Side-chain substitutions in an antibody Fv against V-type ATP synthase subunit D

The starting design was an antibody Fv modelled against a helical face of V-type ATP synthase subunit D (atpD) from Coprothermobacter proteolyticus. Nothing was measured in a lab: every structure and every effect came from prediction.

Target sequence: MASTVSPNRMTLLALKRRYTISKRGLKLLKDKLEAMVKAFRDLYTEFDRERRYIEELMEAFVELLNQYESETSPAVRDRIRSMQLFQVEYELSTRMVFNIKVPFLDVSLKRMDIPDLYLQTGPAFYKALSVYEELLPHLLKLASLRNALHMMSVEIEKTRRRSNALEYNVVPELERTIKWVQQYLDEMERSQTVRIMKVKSMLEKERGNA

Starting design: VH: QVELVQSGAEVKKPGESLKISCKGSGYRFTSYWIGWVRQAPGKGLEWMGQIYPGDSNTKYSPSFQGQVTISADKSISTAYLQWSSLKASDTAMYYCARETYTIYPWKYAYWYFDYWGQGTLVTVSS VL: DIALTQPASVSGSPGQSITISCTGTSRDVGGYKYVNWYQQHPGKAPKLMIYEVSNRPSGVSNRFSGSKSGNTASLTISGLQAEDEADYYCSSYWNNLNAYVFGGGTKLTVL

Structure prediction before any mutation:
Amino acid sequence: MASTVSPNRMTLLALKRRYTISKRGLKLLKDKLEAMVKAFRDLYTEFDRERRYIEELMEAFVELLNQYESETSPAVRDRIRSMQLFQVEYELSTRMVFNIKVPFLDVSLKRMDIPDLYLQTGPAFYKALSVYEELLPHLLKLASLRNALHMMSVEIEKTRRRSNALEYNVVPELERTIKWVQQYLDEMERSQTVRIMKVKSMLEKERGNA
Amino acid sequence: QVELVQSGAEVKKPGESLKISCKGSGYRFTSYWIGWVRQAPGKGLEWMGQIYPGDSNTKYSPSFQGQVTISADKSISTAYLQWSSLKASDTAMYYCARETYTIYPWKYAYWYFDYWGQGTLVTVSS
Amino acid sequence: DIALTQPASVSGSPGQSITISCTGTSRDVGGYKYVNWYQQHPGKAPKLMIYEVSNRPSGVSNRFSGSKSGNTASLTISGLQAEDEADYYCSSYWNNLNAYVFGGGTKLTVL
Repeated sequence: MASTVSPNRMTLLALKRRYTISKRGLKLLKDKLEAMVKAFRDLYTEFDRERRYIEELMEAFVELLNQYESETSPAVRDRIRSMQLFQVEYELSTRMVFNIKVPFLDVSLKRMDIPDLYLQTGPAFYKALSVYEELLPHLLKLASLRNALHMMSVEIEKTRRRSNALEYNVVPELERTIKWVQQYLDEMERSQTVRIMKVKSMLEKERGNA
Repeated sequence: QVELVQSGAEVKKPGESLKISCKGSGYRFTSYWIGWVRQAPGKGLEWMGQIYPGDSNTKYSPSFQGQVTISADKSISTAYLQWSSLKASDTAMYYCARETYTIYPWKYAYWYFDYWGQGTLVTVSS
Repeated sequence: DIALTQPASVSGSPGQSITISCTGTSRDVGGYKYVNWYQQHPGKAPKLMIYEVSNRPSGVSNRFSGSKSGNTASLTISGLQAEDEADYYCSSYWNNLNAYVFGGGTKLTVL
């Protein structure tokens, strides 16, 4: 209840100072939120483009795997399943997204040279290897982008909640309390003026009546 | 108290230029995209493009790229849609609308138009 | 390529519930659930009724509800009233294209 505040001139000044600070803080939070949402939208566009590209690659990869299985004997397929076809190289890096340090995993694949396999498989196998070599780095990039979006969305939500608390709770409560204290002080001033005038009038009457 | 107020109806001839306006008030104008939406007589809504007044970043629908210019003057909180040479097929109602968003942790972002201007009727006839 | 399909018209009697559908290709409605609904009375500007598939803005009656199943979003109006007679548009924003798509619109007639 705002009435737990002592209504005096010192309290009014303190409340007005808090109001000014809160309004400035609200502006700063809205500015921060604006910049974060803009950065988030750019990152979301990148994520969505990657996801769609991966969907295209995955469709191609599955079709090529089906062709590979129709072109290749079961014995050769079993042999291939036991082979190391790629050497995987990876690097952990970081990317700054609006003052948030987000880890990214960059991956490259190097195809192992296996000449005898060349004579035992059809063209679909080598096309599938080419698609997979592109697909895996893009999948890991997508995972990194999703993590970045998550980290940003959490910070955006925290900032929005702080902004809303100031805008819809703290600032309006200060406004109501300031108004109540101001009205109280104005009424006290009027009452005091009336009392002084009445005392003065009674003193003037006593002097004249003597 | 968010309000988008558009300029008045226009009657023009083919080949003339035109610039219509949309003034935003009651909110921080530079923080929200302003979209332009066309509605031909008796037809549905078509998104033409949008502008972010804070940095003048502009996006156009492929259907309208090169046919109109979207601009803004942030000092007077006003967005513009402009034709250099009107065609009869440009006869339509034109709306501006403010884009906003909702972002939740672990969810995708959502973008939508929460406030619309009253519309500007543009009639192009000989 | 990008399209949202709505029925041209829907009708119902006062007090009934009616549903307006909005069907996209597998990528328009499915993956991102970016479906908004707008109401437009004749001669008036559109008004946002539903955002994020199912959320109502402040000031929109709880008679309006939204849902999604597969590639079809639905706007349901319960307790149909005469003032609900209007055109209804679904819309989706495509992040990868930075573009909006509107459905063709559905004219609701209250009998």

HC and LC denote the binder's heavy and light chains, and numbering is sequential along each chain.

CDR-H3 covered a largely nonpolar patch, with HC I103 against target V37, F40, S153 and I156, supported by HC Y101, A109 and W111. Salt bridges lay alongside, joining HC R28 to target D31 and E34, HC D55 to target K38, and HC E99 to target R41. The LC loops met a more polar stretch that included target T45, D48, R49, R51 and R52.

1. The HC S31Y variant was set against the starting design, and its predicted binding was inferior. In CDR-H1, the serine had rested against target E34 and hydrogen-bonded to it. The tyrosine variant could not be placed reliably, but a ring that carries its hydroxyl so much farther out may not have suited this close contact. Serine stayed.

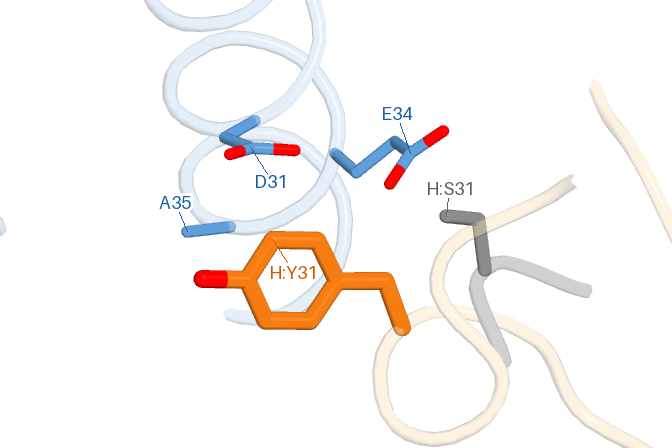
HC S31Y near target D31, E34 and A35, with the old side chain in gray, the new one in orange and target residues in blue. The close-ups each come from a single predicted structure, whose polar contacts are dashed; some don't hold up in repeat predictions, and the text doesn't count them.

2. Predicted binding by the HC K59Q variant trailed that of the running best. The CDR-H2 lysine had no consistent target contact, and glutamine gave no dependable model of the complex, so contacts did not explain the loss. Removing the positive charge may have mattered. The substitution was dropped.

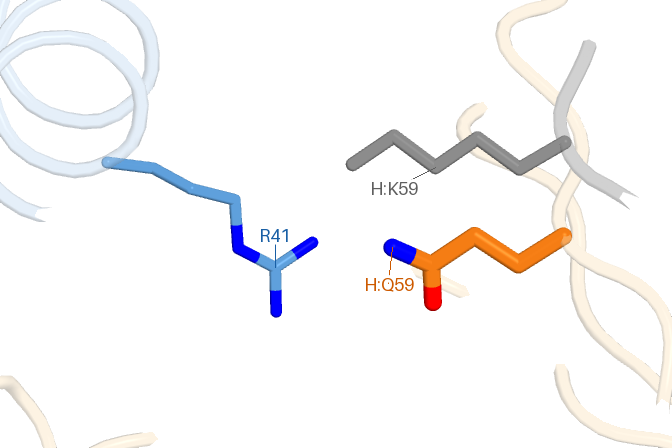
HC K59Q, shown with target R41.

3. With HC K59R, the binder's modelled hold on the target tightened. Where lysine had lacked a steady partner, arginine just reached target D42. Its longer side chain plausibly brought the positive charge nearer that acid, although the contact was marginal. Elsewhere, LC K33 came close to the like-charged target R51. This variant became the running best.

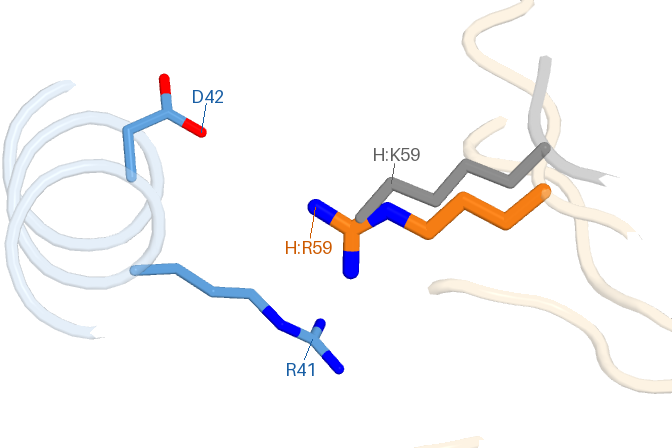
HC K59R beside target R41 and D42.

4. With LC W94D, the binder was predicted to bind much less tightly. This CDR-L3 tryptophan had leaned on target R52 in the starting design but had no lasting contact in the running best, and the aspartate variant's placement was uncertain. Contacts therefore offered little explanation, though the large ring may have supported the loop. Tryptophan was retained.

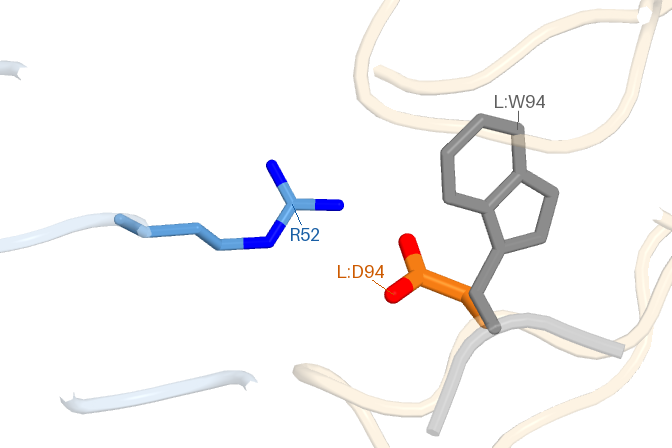
LC W94D, shown with target R52.

5. LC W94R was flagged for a large predicted loss of affinity. Arginine, replacing the same loosely engaged tryptophan, also left the complex without a reliable arrangement. Since both charges fared badly, loss of the aromatic ring seemed a likelier cause than the sign of the charge. The running best was unchanged.

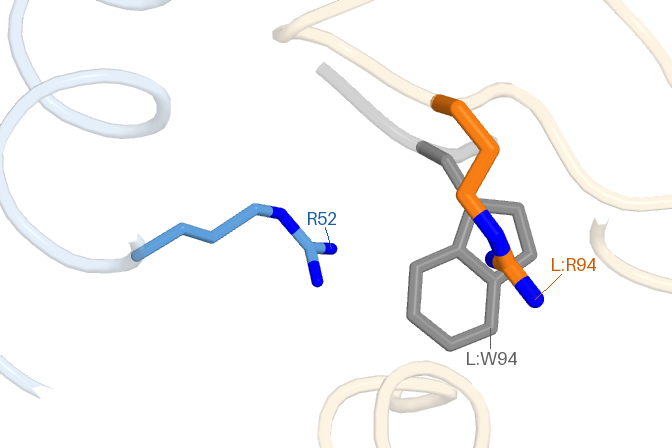
LC W94R, shown with target R52.

6. HC Y104K was computed against the running best, and the outcome was strongly negative for binding. The CDR-H3 tyrosine had only grazed target S153, and the lysine variant yielded no trustworthy pose. So light a contact did not account for the drop; perhaps the ring helped shape the loop that presented HC I103 and P105. Tyrosine stayed.

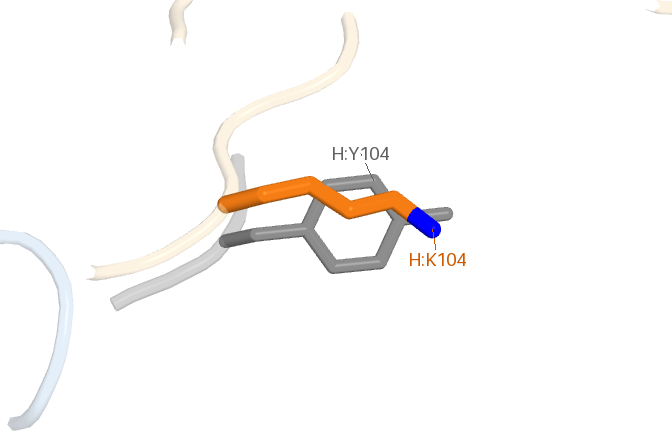
HC Y104K, with no target residue near enough to be drawn.

7. Set against the running best, the HC P105W variant was far inferior in predicted binding. Proline had nestled against target V154 while backbone hydrogen bonds linked it to target H150 and S153. With tryptophan, no convincing complex emerged. Added bulk and the loss of proline's backbone restraint could each have disturbed this close fit, and proline was kept.

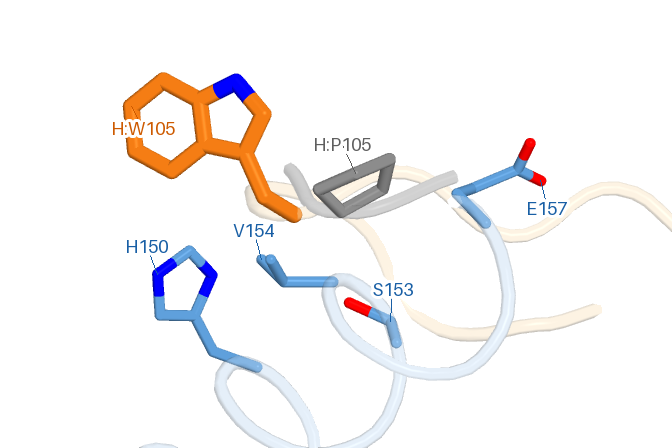
HC P105W among target H150, S153, V154 and E157.

8. Predicted binding by the HC Y101F variant fell far behind that of the running best. Tyrosine had lain against target V37, a contact phenylalanine could in principle preserve, yet the variant could not be positioned with confidence. Only the hydroxyl had been removed, suggesting a role for it that the target contacts did not reveal. The substitution was discarded.

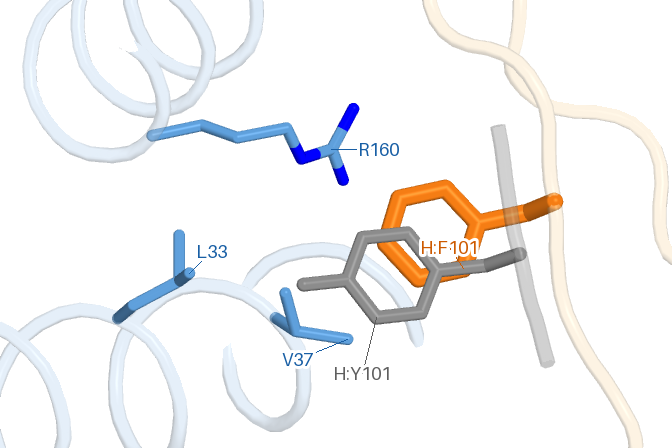
HC Y101F near target L33, V37 and R160.

9. With LC N95A, the binder's predicted grip tightened greatly. Like asparagine, alanine sat against target Y44 and D48 and made a backbone hydrogen bond to target T45. Elsewhere, HC Y52 gained packing and a hydrogen bond with target E34, HC W111 reached target Y44, and HC S31 lost its packing against target E34. The local contacts were unchanged, but a methyl group may have let CDR-L3 settle without the cost of burying a polar amide. LC N95A was carried forward with HC K59R.

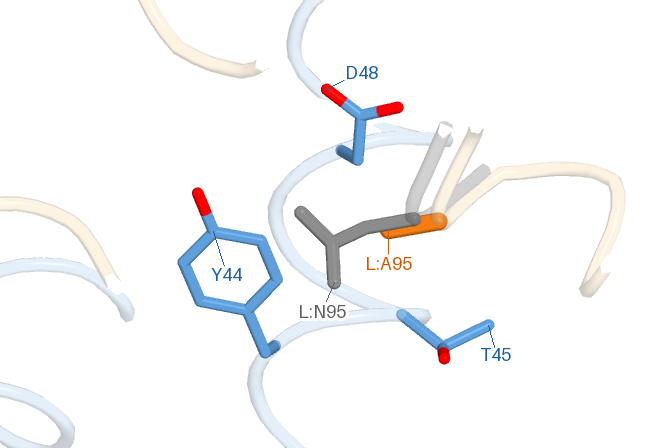
LC N95A beside target Y44, T45 and D48.

10. With LC A95Q, the binder appeared in the prediction to bind far less tightly. Alanine's fit against target Y44, T45 and D48 gave way to a placement too uncertain to interpret. Glutamine brought back an amide on a longer side chain, consistent with a site that had little tolerance for bulk or polarity. Alanine stayed.

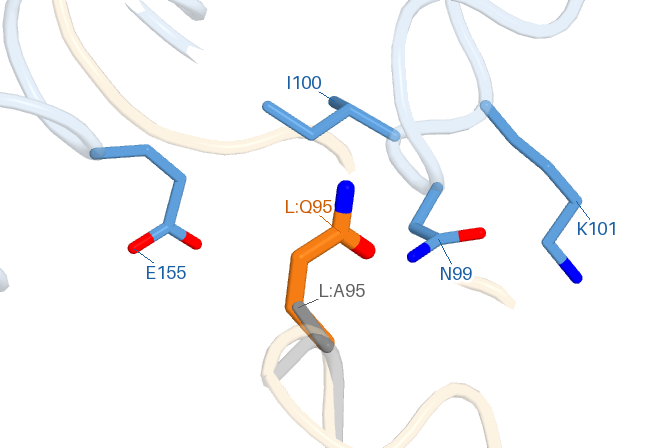
LC A95Q, with the old binder laid onto the new pose and target N99, I100, K101 and E155 drawn.

11. HC Y108E was flagged for a predicted gain in affinity. In the running best, this CDR-H3 tyrosine had merely brushed target Y44. Glutamate packed against that residue, hydrogen-bonded to it and formed a salt bridge with target R51. An acid probably suited the site because both a hydroxyl donor and a positive charge were within reach. The substitution joined the running best.

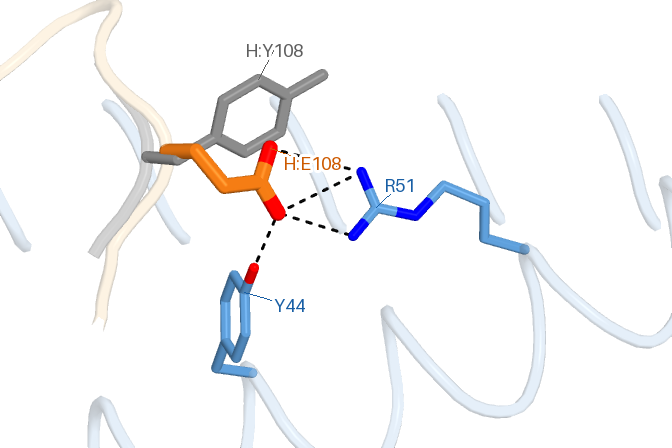
HC Y108E beside target Y44 and R51.

12. LC V29H was computed against the running best, and the outcome was essentially flat for binding. Neither residue at this CDR-L1 position engaged the target steadily. Nearby, LC D28 gained a salt bridge to target R52, while LC Y32 lost its packing on target R51 and its hydrogen bond to target E55. Like charges also shifted, with LC K33 approaching target R51 and HC R28 leaving target K27. These changes may have offset one another, and valine was kept.

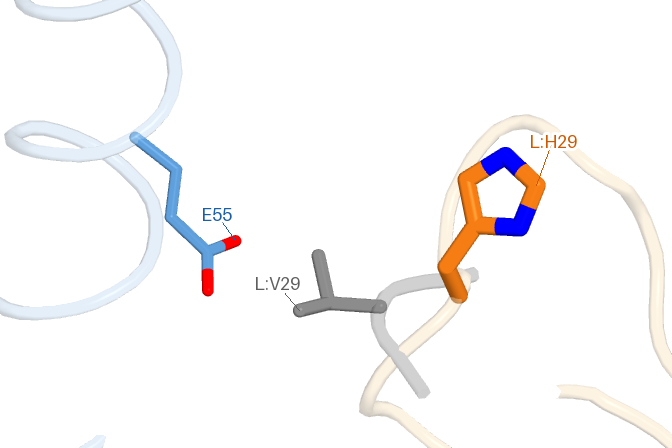
LC V29H, shown with target E55.

13. The LC W94Y variant was compared with the running best, and its predicted binding was about the same. Tryptophan had by now returned to rest on target R52, whereas tyrosine only skimmed it. LC V29 gained packing on target R52 and LC Y93 on target R41, while LC Y32 lost its hydrogen bond to target E55. Together with rounds 4 and 5, run on an earlier design, this suggested that aromatic character mattered more than the particular ring. Tryptophan remained.

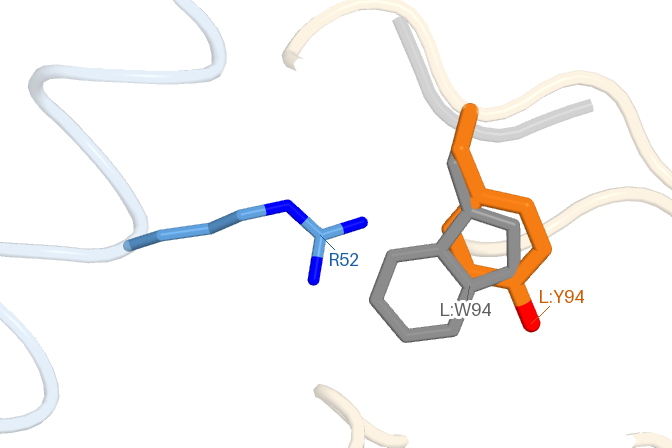
LC W94Y, shown with target R52.

14. Predicted binding by the LC A95N variant trailed that of the running best by a wide margin. The restored asparagine kept alanine's contacts with target Y44, T45 and D48. However, HC S31 lost its hydrogen bond to target E34, HC I103 its backbone hydrogen bond to target R160, and HC P105 its packing on target S153. New contacts from HC W111, LC D28 and LC G31 to target V37, R52 and R51, respectively, apparently did not compensate. As in round 9, this position seemed to affect how the whole Fv sat. Alanine was retained.

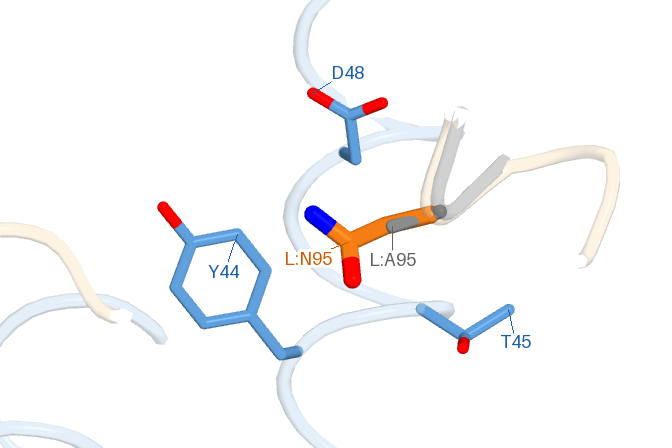
LC A95N beside target Y44, T45 and D48.

The best design overall was HC K59R + HC Y108E + LC N95A. Its predicted binding was far better than that of the starting design, and its interface was modelled with confidence.

Final design: VH: QVELVQSGAEVKKPGESLKISCKGSGYRFTSYWIGWVRQAPGKGLEWMGQIYPGDSNTRYSPSFQGQVTISADKSISTAYLQWSSLKASDTAMYYCARETYTIYPWKEAYWYFDYWGQGTLVTVSS VL: DIALTQPASVSGSPGQSITISCTGTSRDVGGYKYVNWYQQHPGKAPKLMIYEVSNRPSGVSNRFSGSKSGNTASLTISGLQAEDEADYYCSSYWANLNAYVFGGGTKLTVL

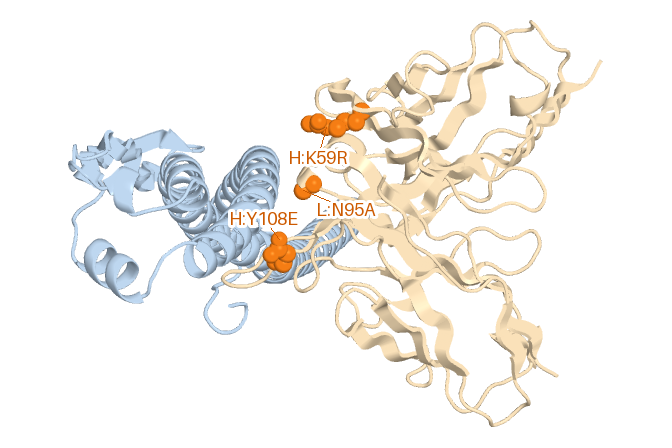
The whole final complex, with the target in pale blue, the binder in pale orange and the side chains that differ from the start as orange spheres.

The predictions favored a nonpolar CDR-H3 core, with HC Y101, I103, A109 and W111 covering target V37, F40, Y44 and I156, and HC P105 and W106 lying along the target helix from H150 to E157. Around it they favored complementary charges: HC R28 for target D31 and E34, acids at HC 55, 99 and 108 for target K38, R41 and R51, and arginine over lysine or glutamine at HC 59. Small side chains did best at two close contacts, serine at HC 31 and especially alanine at LC 95, while LC 94 accepted tryptophan or tyrosine. The changes they disfavored were large rings at HC 31 or 105, amides at LC 95, a charge in place of LC W94, lysine in place of HC Y104, and removal of the HC Y101 hydroxyl.